Refining a minibinder against a Paenibacillus DUF309 protein

The target is a DUF309 domain-containing protein from Paenibacillus.

Target sequence: MREYPDAYYSYLIQFHATRDYFECHELLEEYWKKHPQDNRSALWVALIGTAVGQYHERRGNLRGAAKSYSHALGRLEAHGLDEVGLDSGKLIQLLEARREEAEKALPYRDMMLPFADQTLLEACIKLCGEQGLEWGAPSPMDNAELIHRHKLRDRSDVIAARADALKLRRQDRNRS

Starting binder sequence: MTKEQYETLEKAFEARQAMMIDSGNKKAIRLYNKYFEKLKKLFPDETDEEIKDMVRYFLFDFPQ

The two are predicted to dock like this:
Amino acid sequence: MREYPDAYYSYLIQFHATRDYFECHELLEEYWKKHPQDNRSALWVALIGTAVGQYHERRGNLRGAAKSYSHALGRLEAHGLDEVGLDSGKLIQLLEARREEAEKALPYRDMMLPFADQTLLEACIKLCGEQGLEWGAPSPMDNAELIHRHKLRDRSDVIAARADALKLRRQDRNRS
Amino acid sequence: MTKEQYETLEKAFEARQAMMIDSGNKKAIRLYNKYFEKLKKLFPDETDEEIKDMVRYFLFDFPQ
């Protein structure tokens, strides 16, 4: 059985149940920061692009969606997905179709990723149920906080750094 | 936002993505650092952390 990071299980649950595609981005970005030697990094970046593509398409940013799908496709064409338990050929076909749909301004559709590792899929469905979530749930289109989630992101570090910069500027002014 | 500000953000973002794929990619590291320094000049009122945030969230904050 192939071992997958906890962040990847969380990504899959967010992608298929909560539809929080911004959180999908955050989970794998934070995993990457902590594991710079992970040899599957191109695949994580492709999965980030897949979620970001869905995020933008759902929001009506069709050019951003198509761009994100193209980035994901470029990574997938260079690398196989068997190391992350997904069907490479089916995912490539899916992303190509969704990119075309975005380019043609066709209606947004939620995506279900094609699993090759059935043990992984079964584990995700079980974990999803234990959390009281619905695998395959539709996007909550009326939930503005989720649909625009990037605007509500935690910026505590950015705010703290600005406060420190102002403090340093005050100290410099007080020295003669 | 000016065209130069946008294009420099995009180039920094692309270099960051390349570093995510291969943390030992010296070309990507060099390009990221080059464009980050240019961003400091193009956004003189922003802290380094604010610029990092803009680059990380480029596709979210600056869609086309």

All structures and outcomes here are computed rather than measured, with the effect of each replacement inferred from a prediction of the interface.

The first step is Q64D, at the binder's C-terminus, where Gln64 only grazes the target's Arg63 and Gly64. Predicted affinity is about the same, so the starting design remains the incumbent, the best so far. Asp64 rests against Arg63 without forming a salt bridge, perhaps because a chain end is too mobile to hold opposite charges together.

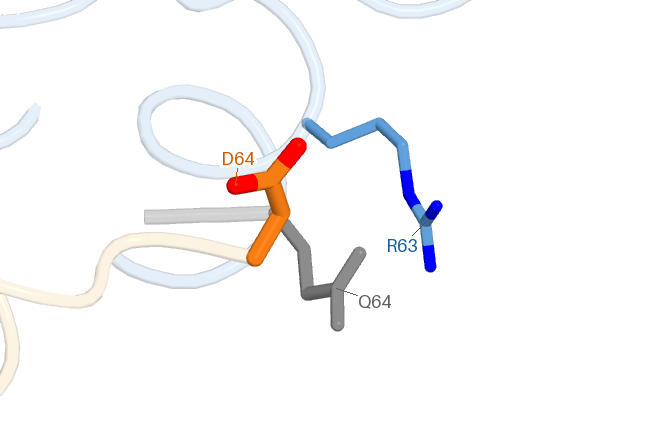
Q64D beside the target's Arg63, with the old side chain gray, the new one orange and target residues blue. These views use one predicted model apiece and draw its polar contacts as dashes; the description keeps to bonds found in a majority of the models.

Next comes I21F, in the binder's first helix, where Ile21 lies against the target's Ala42, Val45 and Arg75. The variant ranks level with the incumbent and is set aside. Phe21 keeps Ala42 and Arg75 and adds a backbone hydrogen bond to the target's Ser41, but loses Val45. The larger ring appears merely to trade contacts.

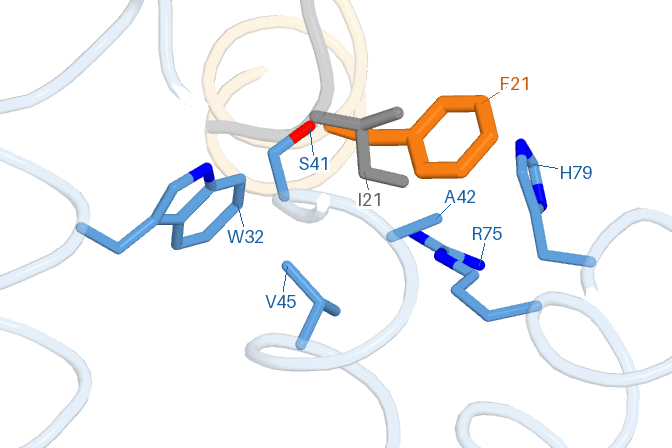
I21F among the target's Trp32, Ser41, Ala42, Val45, Arg75 and His79.

Y57A removes a ring from the binder's third helix. Tyr57 nestles among the target's Phe22, His25, Glu26 and Arg153, and hydrogen bonds to Glu26. Predicted affinity is far lower, and tyrosine stays. The variant cannot be placed reliably on the target, which suggests that Tyr57 is an anchor whose space a methyl group cannot fill.

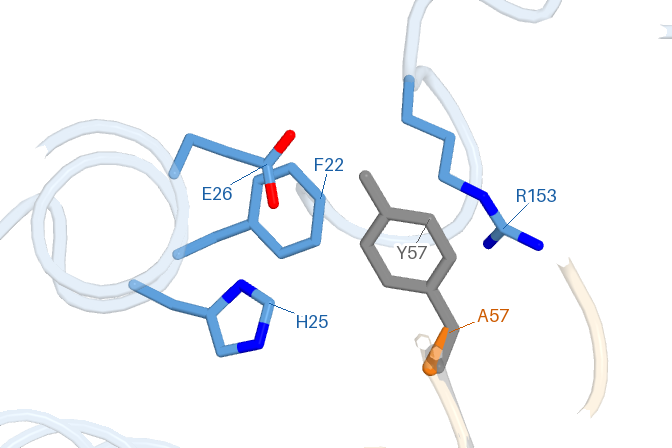
Y57A laid onto the earlier design's pose, with the target's Phe22, His25, Glu26 and Arg153.

I21L returns to the binder isoleucine that meets the target's Ala42, Val45 and Arg75, changing its shape at constant size. The modelled interface holds steady, and the incumbent stands. Leu21 touches the target's Ser41 and Ala42 while letting go of Val45 and Arg75, so this patch seems to accept several hydrophobic shapes.

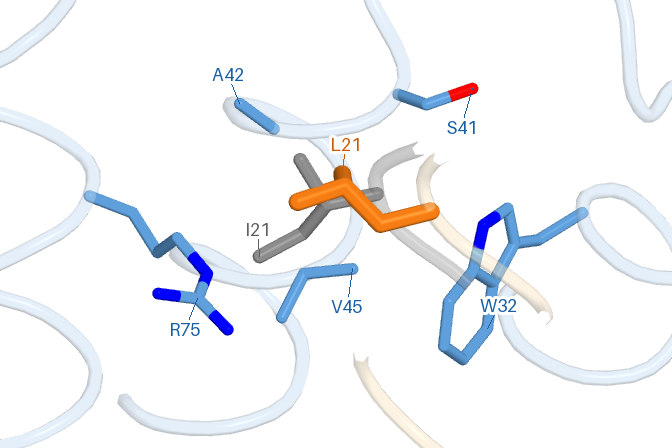
I21L with the target's Trp32, Ser41, Ala42, Val45 and Arg75.

In the third helix, R56T replaces an arginine that forms salt bridges with the target's Glu26, Glu29 and Glu30 and sits near its like-charged Lys33. The ranking hardly moves, and arginine is retained. Thr56 only brushes the target's His25 and Glu29. The bridges may be worth less than they look, since water competes for charged groups and Lys33 could offset some of the attraction.

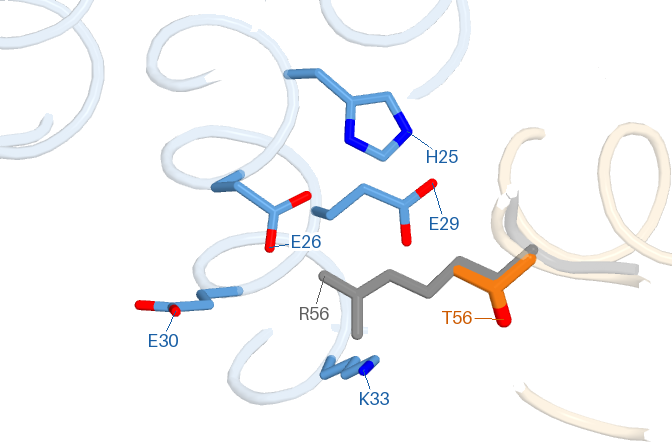
R56T facing the target's His25, Glu26, Glu29, Glu30 and Lys33.

E50D shortens an acid earlier in that helix, where Glu50 leans on the target's Val158 and forms a salt bridge with its Arg162. Predicted affinity is essentially unchanged, so Glu50 stays. Asp50 pairs with the target's Arg155 as well as Arg162, but leaves Val158, and the binder's Asp45 loses its backbone hydrogen bond to Arg162. The gains and losses plausibly cancel.

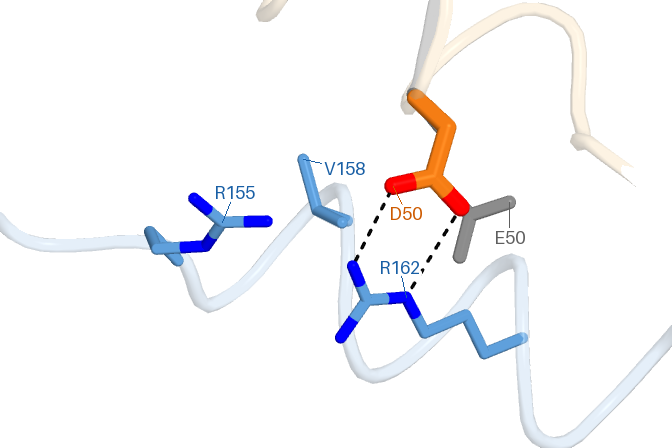
E50D with the target's Arg155, Val158 and Arg162.

Next door, E49A trims a binder glutamate that rests on the target's Ala161. This ranks about the same and is not adopted. Ala49 is barely within reach of the target's Val158 and Ala161. The glutamate had no salt bridge to the target, which may be why it is little missed.

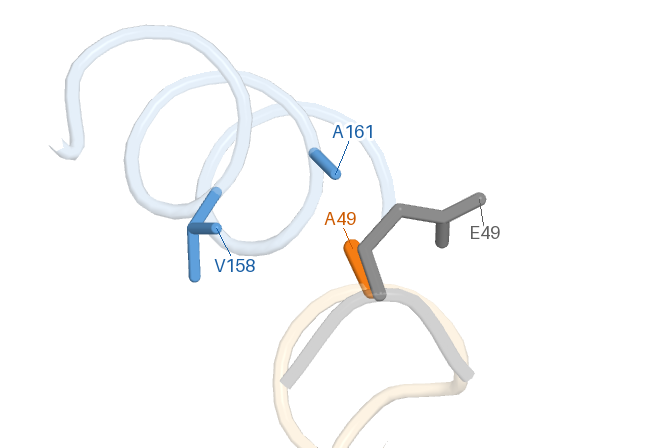
E49A near the target's Val158 and Ala161.

Back in the first helix, Q17M replaces a glutamine that skims the target's Glu29, Val45 and Arg75. The modelled interface neither improves nor deteriorates, leaving the incumbent in place. Met17 settles against Val45, a natural hydrophobic partner, but the binder's Met20 loses contact with the target's Glu29 and Ser41. Such shifts nearby may absorb any benefit.

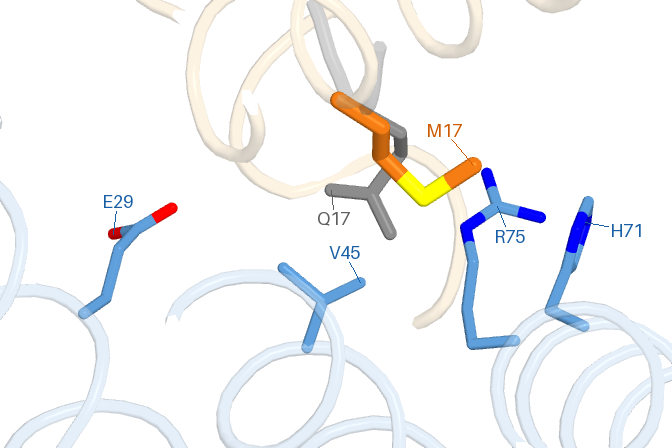
Q17M with the target's Glu29, Val45, His71 and Arg75.

D61K reverses a charge late in the third helix, where the binder's Asp61 forms a salt bridge with the target's Arg153. The variant ranks far worse and is discarded. Lys61 finds no lasting partner, and more distant contacts with the target's Pro36, Ala161 and Arg162 also suffer. The likely cause is a positive charge placed where Arg153 favors a negative one.

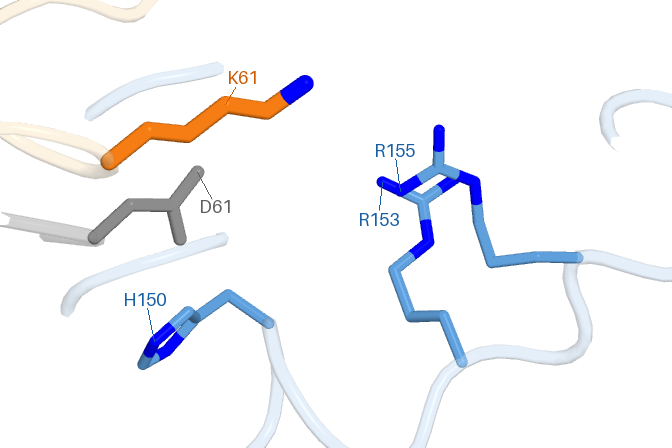
D61K beside the target's His150, Arg153 and Arg155.

Y57W tries a larger ring in place of the binder tyrosine that contacts the target's Phe22, His25, Glu26 and Arg153. The modelled interface deteriorates sharply, so Tyr57 is kept. Trp57 reaches the same residues but lacks the hydrogen bond to Glu26, and the binder's Arg56 loses its bridge to the target's Glu30. Together with Y57A, this suggests that the site needs tyrosine's shape, its hydroxyl, or both.

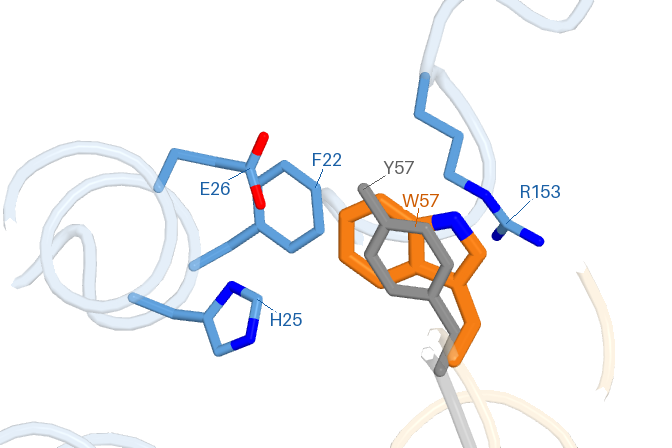
Y57W among the target's Phe22, His25, Glu26 and Arg153.

L59A cuts back a third-helix leucine that touches the target's Val52 and makes a backbone hydrogen bond to its His56. Predicted affinity stays roughly where it was, and the replacement is not kept. Ala59 has only a glancing contact with His56, so the leucine apparently contributes little in this design.

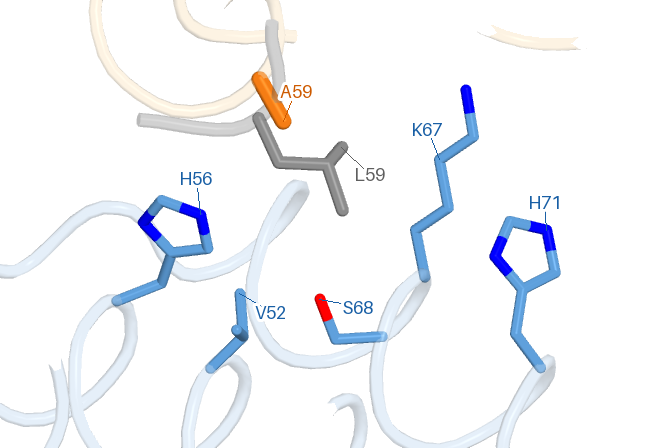
L59A with the target's Val52, His56, Lys67, Ser68 and His71.

M19E puts a charge into the first helix, at a methionine that makes only faint contact with the target's Trp32. The design ranks far worse, and Met19 stays. No dependable pose emerges, and the old contact does not explain so large a drop. Methionine may support the binder's own fold, or an acid may be unwelcome near the target's glutamates.

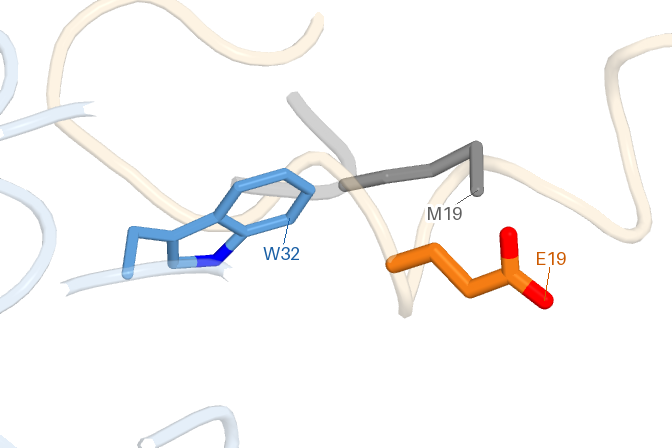
M19E laid onto the earlier design's pose, beside the target's Trp32.

I21V takes one carbon off the binder's Ile21, which sits against the target's Ala42, Val45 and Arg75. Predicted affinity is higher, and this variant becomes the incumbent. Val21 touches the same residues, so the contacts alone do not account for the gain. Since leucine and phenylalanine made no difference, one reading is that the patch tolerates larger side chains but fits a compact one more comfortably.

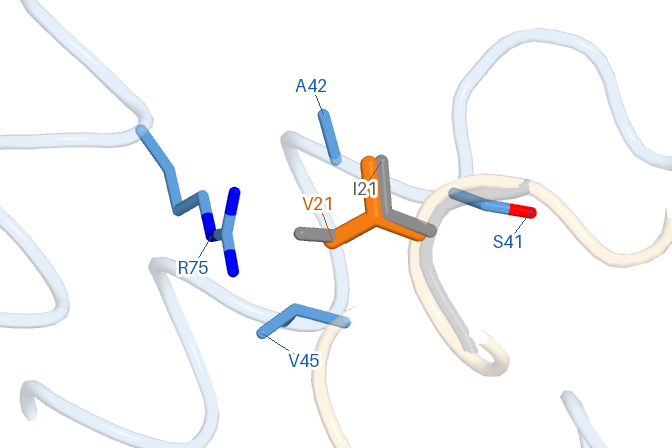
I21V with the target's Ser41, Ala42, Val45 and Arg75.

With Val21 carried forward, T47S removes a methyl group in the loop before the third helix, where Thr47 lies against the target's Arg162. The modelled interface deteriorates, so threonine remains. Ser47 merely grazes the target's Ala161, and the backbone hydrogen bond from the binder's Asp45 to Arg162 disappears. E50D lost that bond without penalty, making threonine's own packing the likelier factor.

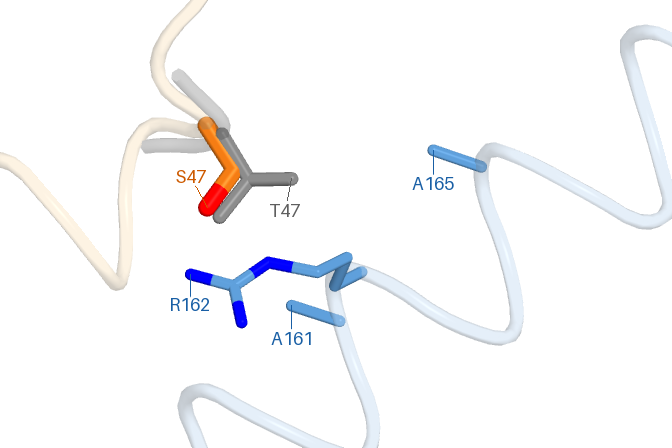
T47S near the target's Ala161, Arg162 and Ala165.

In the same loop, D45Q neutralizes Asp45, the binder residue with that backbone hydrogen bond to the target's Arg162. It ranks alongside the incumbent and is passed over. Gln45 preserves the bond, as might be expected of an interaction that does not use the side chain.

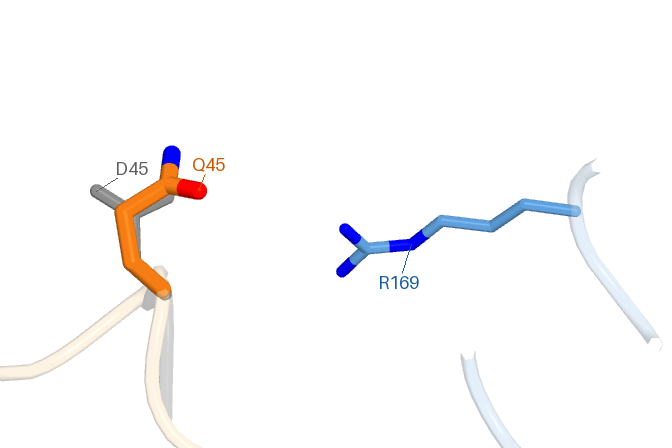
D45Q with the target's Arg169.

E49A is now tried on the Val21 design, again removing the glutamate that meets the target's Ala161. Predicted affinity shows no real change, and Glu49 stays. Ala49 skims the target's Val158 and Ala161, while the binder's Glu50 gains packing against the target's Arg162. The same outcome in both backgrounds suggests that this side chain is dispensable.

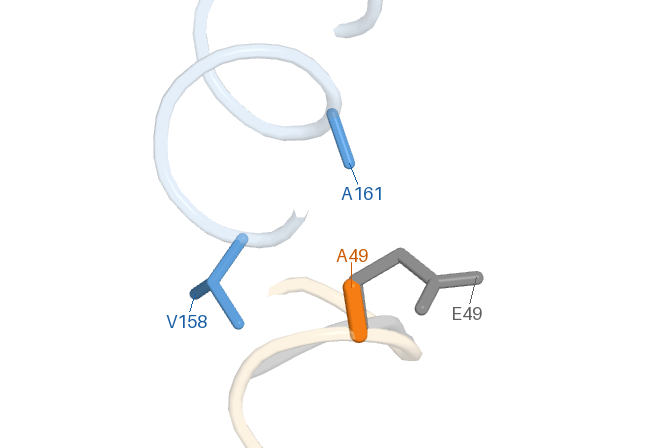
E49A in the Val21 design, beside the target's Val158 and Ala161.

P63Y changes the binder's C-terminal loop, where the incumbent's Pro63 rests on the target's Asn61. The modelled interface improves, and Tyr63 joins Val21 in a new incumbent. The tyrosine lies along the target's His56, Gly64, Lys67, Ser68 and His71, with a hydrogen bond to His71 and a backbone hydrogen bond to Asn61. The binder's Leu59 also gains contact with the target's His25 and Val52. Small residues such as glycine and serine leave room on a helix surface, and the ring probably fills space that proline could not reach.

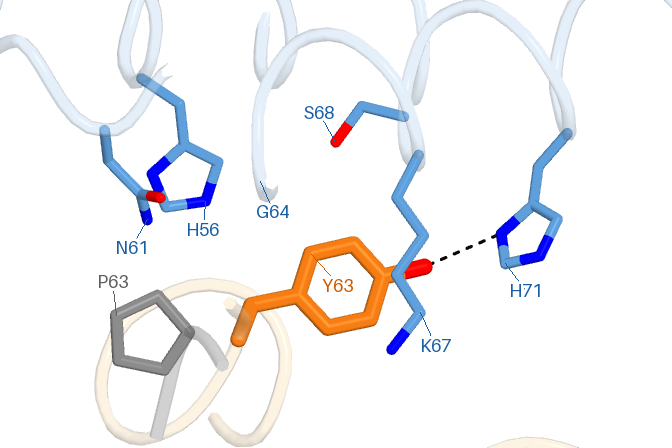
P63Y with the target's His56, Asn61, Gly64, Lys67, Ser68 and His71.

F60I swaps a ring for a branched side chain in the third helix, where Phe60 sits among the target's Phe22, His25, Val52, Tyr55 and His150. Predicted affinity is much lower, and the incumbent holds. Ile60 keeps most of those neighbors but no longer reaches Tyr55, and the binder's Ser23 parts from the target's Pro36. This largely aromatic pocket seems to need the length and flat face of a ring.

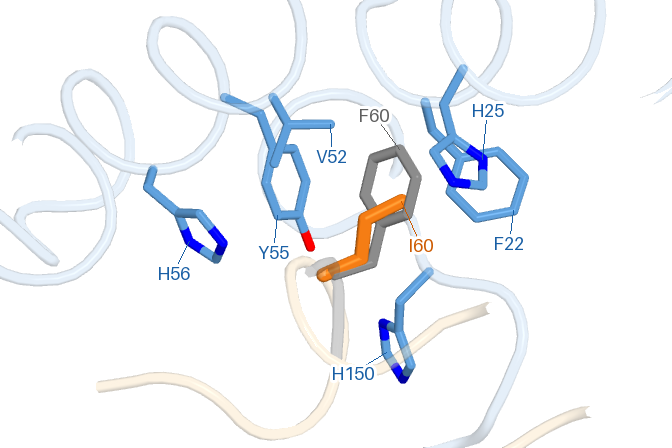
F60I, with the old binder laid onto the new pose, among the target's Phe22, His25, Val52, Tyr55, His56 and His150.

The best design overall carries I21V and P63Y. It ranks far better than the starting binder, and its interface is predicted with confidence.

Final binder sequence: MTKEQYETLEKAFEARQAMMVDSGNKKAIRLYNKYFEKLKKLFPDETDEEIKDMVRYFLFDFYQ

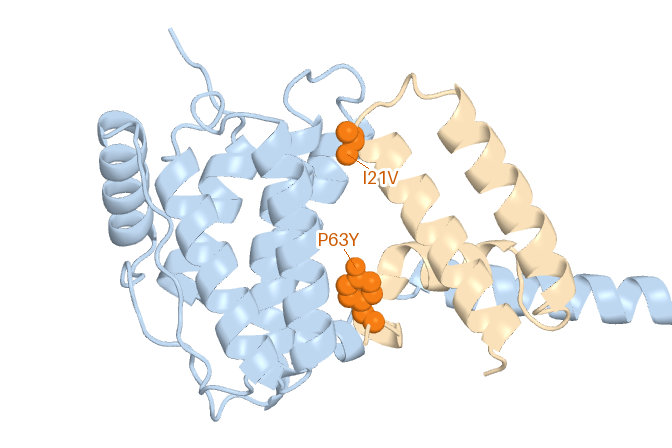
The whole final complex, with the target pale blue, the binder pale orange and the side chains changed by I21V and P63Y as orange spheres.

The predictions favor a binder anchored by its third helix: tyrosine at position 57 to hydrogen bond with the target's Glu26, phenylalanine at 60 to fill the pocket that includes the target's Tyr55, and an acid at 61 to face the target's Arg153. Around that core, they favor a compact valine at 21 against the target's Ala42 and Val45, a tyrosine at 63 reaching its His71, and a threonine at 47 against its Arg162.

Binder positions 17, 45, 49, 50, 56, 59 and 64 each tolerate the replacement tried, even where salt bridges are lost, so a well-connected residue is not always an essential one. The changes to avoid, by these predictions, are alanine or tryptophan at binder position 57, loss of the ring at 60, a positive charge at 61, serine at 47, and an acid in place of Met19, however little that methionine touches the target.